Designing a nanobody against a RelE/ParE family toxin

The target is a RelE/ParE family toxin from a type II toxin-antitoxin system in Actinomyces. The site is a mostly helical surface beside a short stretch of strand, mixing hydrophobic and acidic side chains.

Target sequence, possibly one domain of the protein: MSAEIVYSTDALVDLDEAWDFTVETSGDPDLAFQQVDALLEAVEGTRSYPLAGSRLDVVVGTPTDSRYVVAGRLLAVYSIEEHFIRVDRIFDTRQDWVSVLVRRG

Starting nanobody: EVQLVESGGGLVQPGGSLRLSCAASGFDFEQYFMSWVRQAPGKGLEWIGRIYFRGRTYYNPSLKSLVTISRDNSKNTLYLQMNSLRAEDTATYYCARDSLSGSYDGVSGLDYWGQGTTVTVSS

All structures and binding effects here are model predictions, so experiments might show something different. Residues are numbered sequentially along each chain, with no antibody numbering scheme. Each mutant is made from, and compared with, the best design so far, called the working design.

Mutant 1. R56N changes a CDR2 arginine that forms salt bridges with target D16 and D20 and rests against target W19. Swapping it in is predicted to leave the nanobody a far weaker binder. No reliable pose emerges, but a short, neutral asparagine presumably cannot replace a long, positive side chain beside these acids. R56 stays.

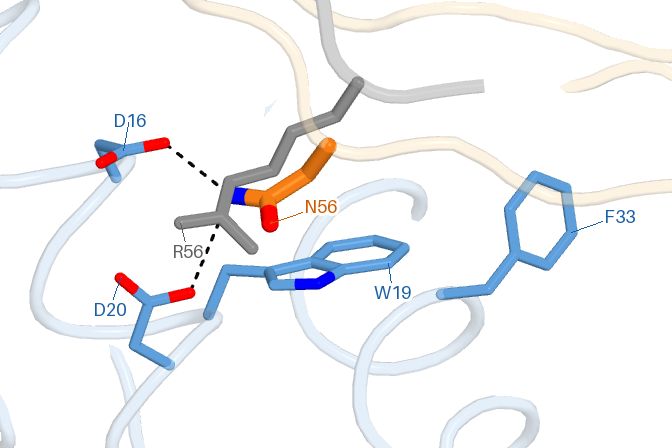
R56N near target D16, W19, D20 and F33, with the old side chain in gray, the new one in orange and target residues in blue. Each close-up shows one of several predicted models, with close polar atoms joined by dashes; a bond that most other predictions lack is treated as absent in the text.

Mutant 2. Y52A removes a CDR2 ring that touches target F33, D37 and L40 and hydrogen bonds to D37. Versus the working design, this mutant is predicted to be much the weaker binder, and it is dropped. Its placement is uncertain, though alanine likely gives up both the packing and the hydrogen bond.

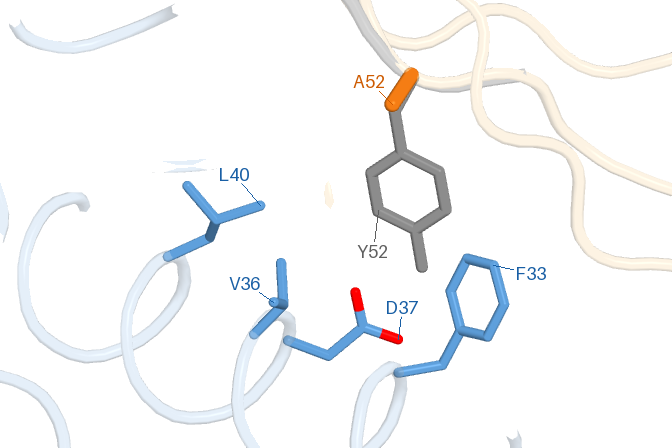
Y52A laid onto the earlier design's pose, with target F33, V36, D37 and L40.

Mutant 3. R56K and T57V come together in CDR2, where R56 contacts target D16, W19 and D20, and T57 grazes target F33. The pair is expected to improve binding and enters the working design. K56 keeps the salt bridge to D20, though not to D16, and lies against target W19 and F33, while V57 still only grazes that F33. Binder Y52 gains contact with target V36, and binder R50 loses its salt bridge to target D37. Lysine may fit this aromatic and acidic patch better, but neither mutation can be credited alone.

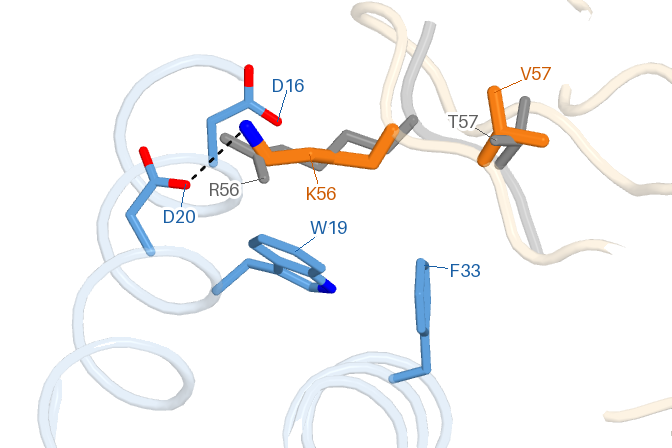
R56K and T57V with target D16, W19, D20 and F33.

Mutant 4. F53L alters a CDR2 ring nestled among target Y7, L12, L15 and L40. Carrying it, the nanobody is greatly impaired in predicted binding, so F53 stays. Leucine reaches only Y7 and L12, and the pose shifts: binder Q31, Y52 and R54 lose their packing against target Y7, V36 and V13, respectively. The smaller side chain seems to underfill this hydrophobic patch.

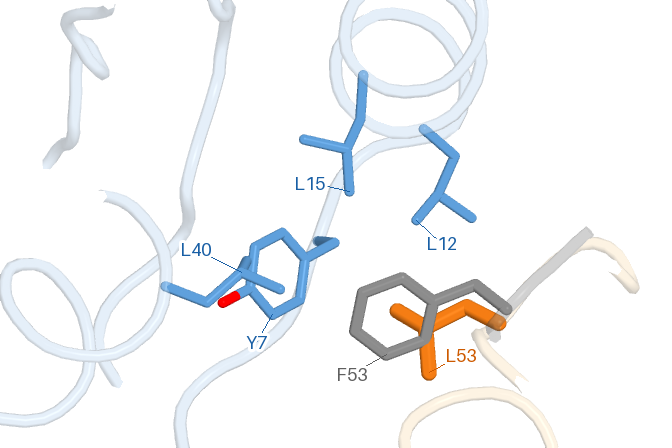
F53L with target Y7, L12, L15 and L40.

Mutant 5. F53D replaces the same ring, again among target Y7, L12, L15 and L40, with aspartate. Compared with the working design, it produces far looser modelled binding and is set aside. There is no dependable pose to inspect, but a short, charged group is probably costly to bury on such an oily surface.

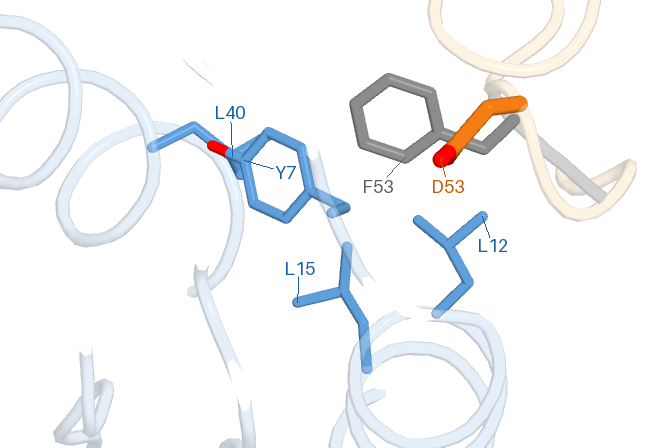
F53D laid onto the earlier design's pose, with target Y7, L12, L15 and L40.

Mutant 6. Q31Y and R54N change CDR1 and CDR2 at once. Q31 lies against target V6 and Y7 and hydrogen bonds to the Y7 backbone, while R54 touches target L12, V13 and D16, forming a salt bridge with the last. Swapping in both is predicted to leave a much weaker binder, and neither is kept. The mutant cannot be placed with confidence. Lost polar contacts are a plausible cause, but either mutation could be responsible.

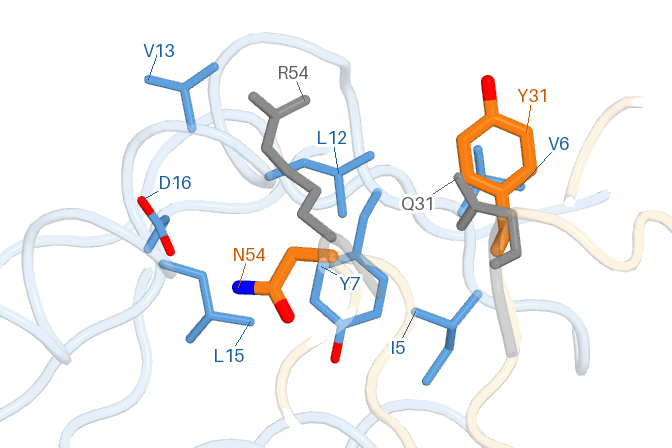
Q31Y and R54N with target I5, V6, Y7, L12, V13, L15 and D16.

Mutant 7. Y104M replaces a CDR3 tyrosine that leans on target D37. Versus the working design, the mutant is predicted to be about as good a binder, and Y104 stays. Methionine hardly reaches D37, while binder R50 regains its salt bridge to that residue. Either the tyrosine contributes little or the changes offset each other.

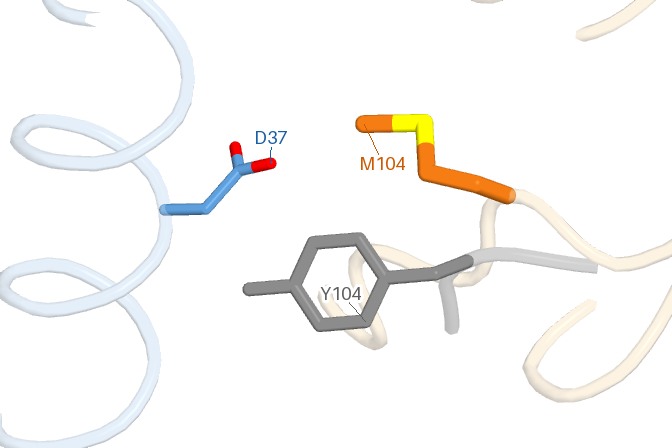
Y104M with target D37.

Mutant 8. L100P changes a CDR3 leucine that just brushes target L40. It is expected to improve binding and is carried forward. Proline itself only skims target Y7 and L40, but its neighbor S101 now rests against target E44. Because proline restricts the backbone, the benefit may come from the shape of the loop.

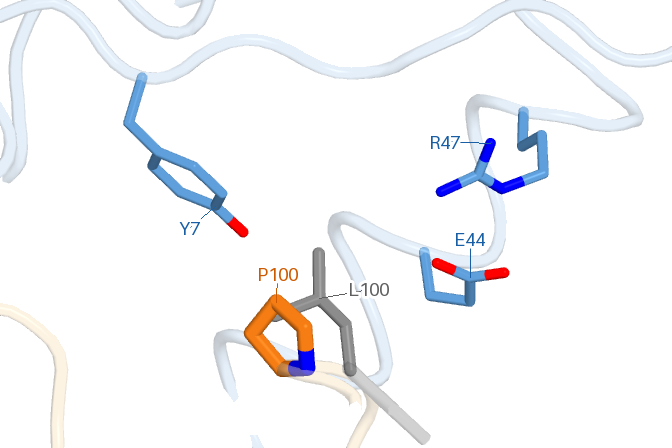
L100P with target Y7, E44 and R47.

Mutant 9. Y52R puts arginine in place of the tyrosine, which now contacts target F33, V36 and D37 and hydrogen bonds to D37. Carrying it, the nanobody is severely impaired in computed binding, so Y52 remains. No trustworthy pose results. Arginine could in principle pair with D37, but it probably cannot reproduce the fit of a rigid ring tipped with a hydroxyl.

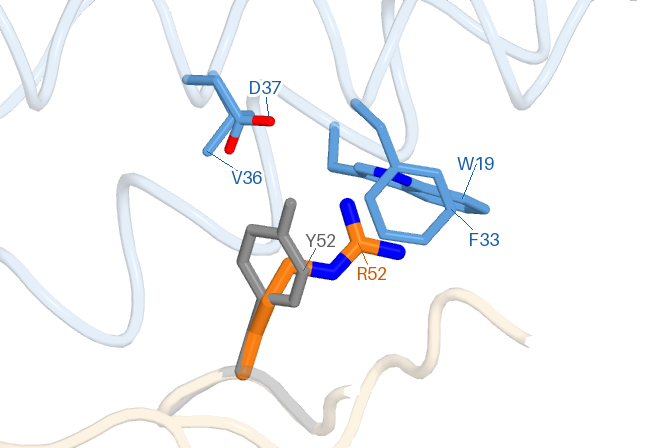
Y52R laid onto the earlier design's pose, with target W19, F33, V36 and D37.

Mutant 10. K56V replaces the lysine that lies against target W19 and F33 and pairs with target D20. Compared with the working design, it produces much looser predicted binding and is discarded. Valine keeps the aromatic contacts but loses the salt bridge. Together with R56N, this suggests that the position needs a positive charge with enough reach.

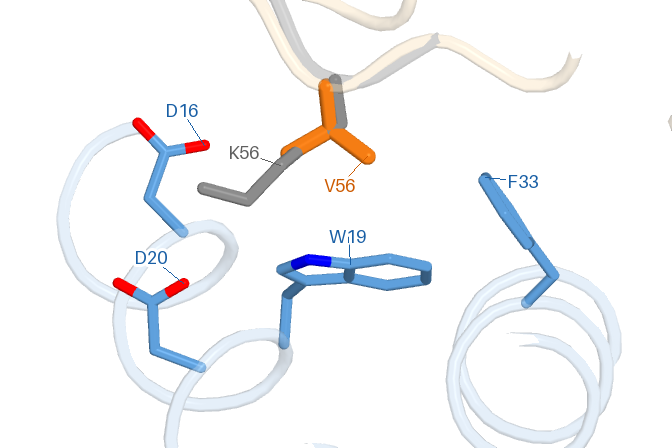
K56V with target D16, W19, D20 and F33.

Mutant 11. Y52F removes the hydroxyl from the ring that touches target F33, V36 and D37. Swapping it in is predicted to leave a far weaker binder, so tyrosine stays. Phenylalanine sits against target W19, F33 and V36 but loses D37, hydrogen bond included. Binder R50 regains its salt bridge to D37, and binder K56 trades contact with target F33 for D16. Since the ring still packs, the hydrogen bond looks like the important loss.

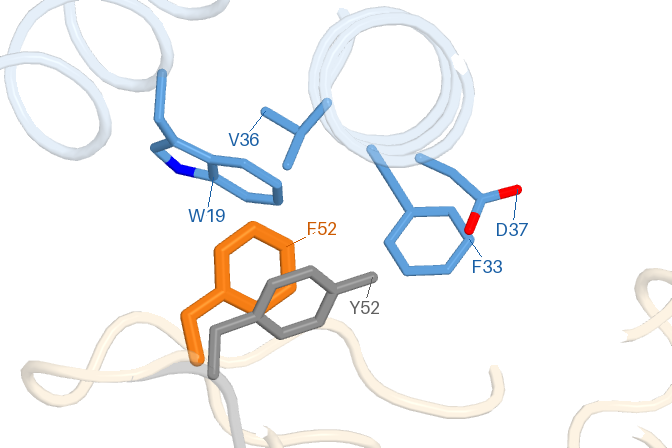
Y52F with target W19, F33, V36 and D37.

Mutant 12. Q31W puts tryptophan where glutamine touches target V6 and Y7 and bonds to the Y7 backbone. Versus the working design, this is expected to be by far the weaker binder, and it is not kept. The pose is unresolved, but the bulky ring probably cannot mimic glutamine's hydrogen bond to the strand.

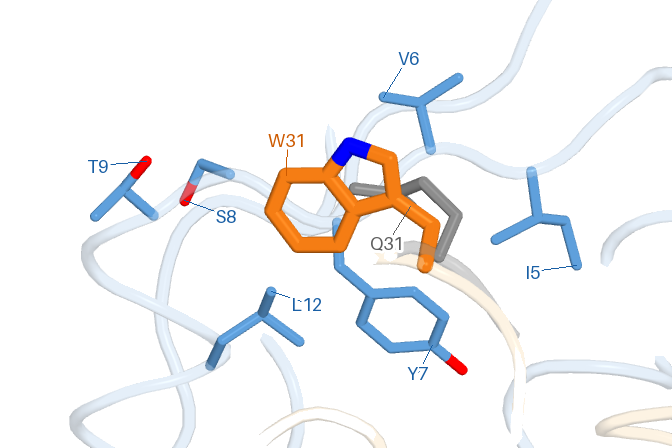
Q31W laid onto the earlier design's pose, with target I5, V6, Y7, S8, T9 and L12.

Mutant 13. Q31F tries phenylalanine in place of the same glutamine, beside target V6 and Y7. It is expected to weaken binding sharply, and Q31 stays. The ring contacts target V6, Y7 and L12, binder R50 pairs with target D37, and binder P100 settles against target L40. The hydrogen bond to the Y7 backbone is gone, however, and the added contacts apparently cannot make up for it.

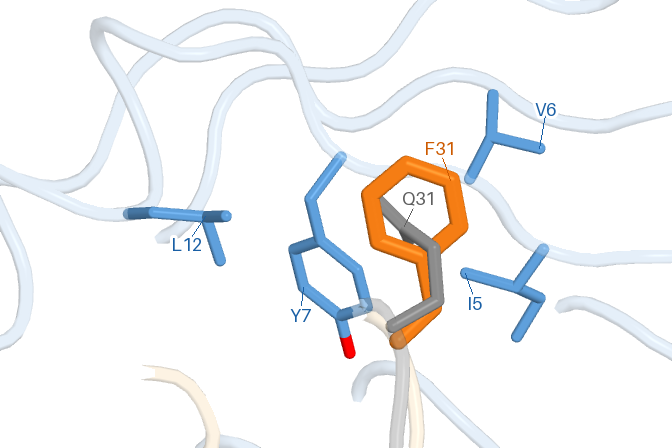
Q31F with target I5, V6, Y7 and L12.

Mutant 14. F53L returns, now in a working design that carries P100 and whose F53 touches target Y7, L12 and L15. With leucine, the nanobody is again greatly impaired in predicted binding, so F53 is retained. Contact with L15 disappears, although binder R50, Y52 and K56 gain contacts with target D37, L40 and D16, respectively. Both leucine mutants miss L15, which suggests that the ring's reach matters.

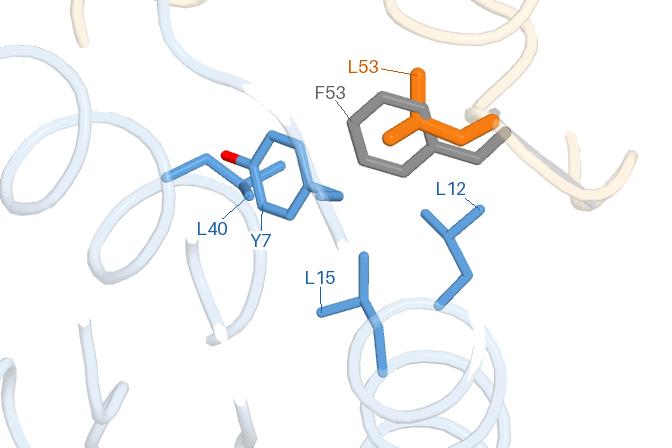
F53L with target Y7, L12, L15 and L40.

Mutant 15. D105P changes a CDR3 aspartate that has no consistent contact with the target. Compared with the working design, it produces tighter modelled binding and is adopted. Proline makes no lasting contact either, but binder S101 gains a backbone-to-backbone hydrogen bond with target E41. The proline may hold the loop in a suitable shape, and removing a negative charge may also help against an acidic site.

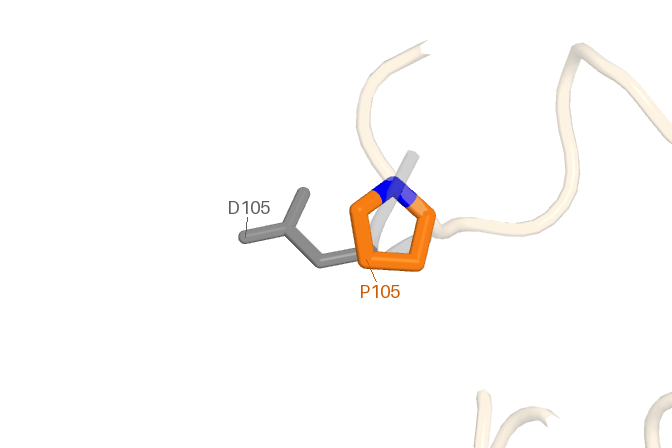
D105P, with no target residue close enough to be drawn.

Mutant 16. Q31W is tried again, now alongside P105, replacing the glutamine that contacts target V6 and Y7 and bonds to the Y7 backbone. Swapping it in is predicted to leave a much weaker binder, and Q31 stays. This time there is a pose to read: tryptophan touches only V6, binder R54 loses target V13, and binder R50 regains its salt bridge to target D37. The missing backbone hydrogen bond is again a likely cause.

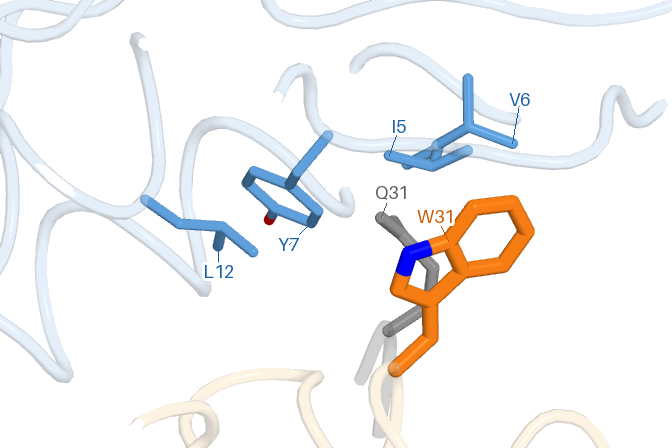
Q31W with target I5, V6, Y7 and L12.

The best design overall is mutant 15, which carries R56K, T57V, L100P and D105P. It is predicted to bind far better than the starting nanobody, and its interface is modelled with confidence.

Final nanobody: EVQLVESGGGLVQPGGSLRLSCAASGFDFEQYFMSWVRQAPGKGLEWIGRIYFRGKVYYNPSLKSLVTISRDNSKNTLYLQMNSLRAEDTATYYCARDSPSGSYPGVSGLDYWGQGTTVTVSS

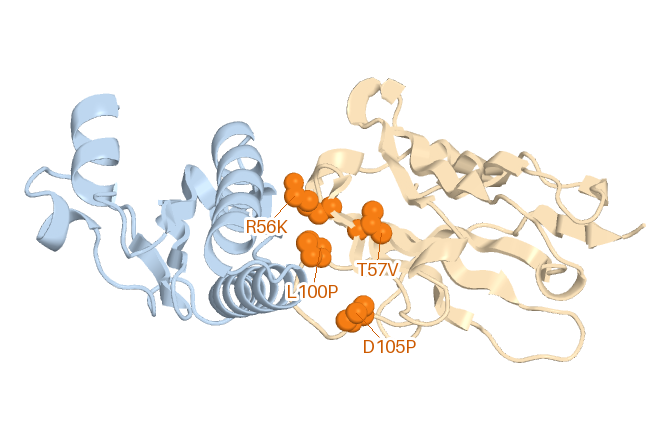
The whole final complex, with the target in pale blue, the binder in pale orange and side chains that differ from the start as orange spheres.

Against this target, the predictions favor an interface built around CDR2. Binder position 52 wants tyrosine, with its ring against target F33 and V36 and a hydrogen bond to target D37. Position 53 wants phenylalanine, large enough to span target Y7, L12 and L15. Position 56 wants a long, positive side chain that crosses target W19 to reach D20. In CDR1, position 31 favors glutamine, bonded to the target's Y7 backbone. Binder R54 pairs with target D16, binder F33 covers target L40 and binder Y58 meets target F33, though none of these is tested alone.

In CDR3, the predictions favor prolines at 100 and 105, which seem to help binder S101 meet target E41 and E44, while position 104 tolerates methionine. They argue against aromatic rings at 31, losing the tyrosine hydroxyl at 52, smaller or acidic side chains at 53, and neutral ones at 56. Extra contacts elsewhere, including the salt bridge from binder R50 to target D37, do not restore predicted binding in the mutants that give up one of these anchors.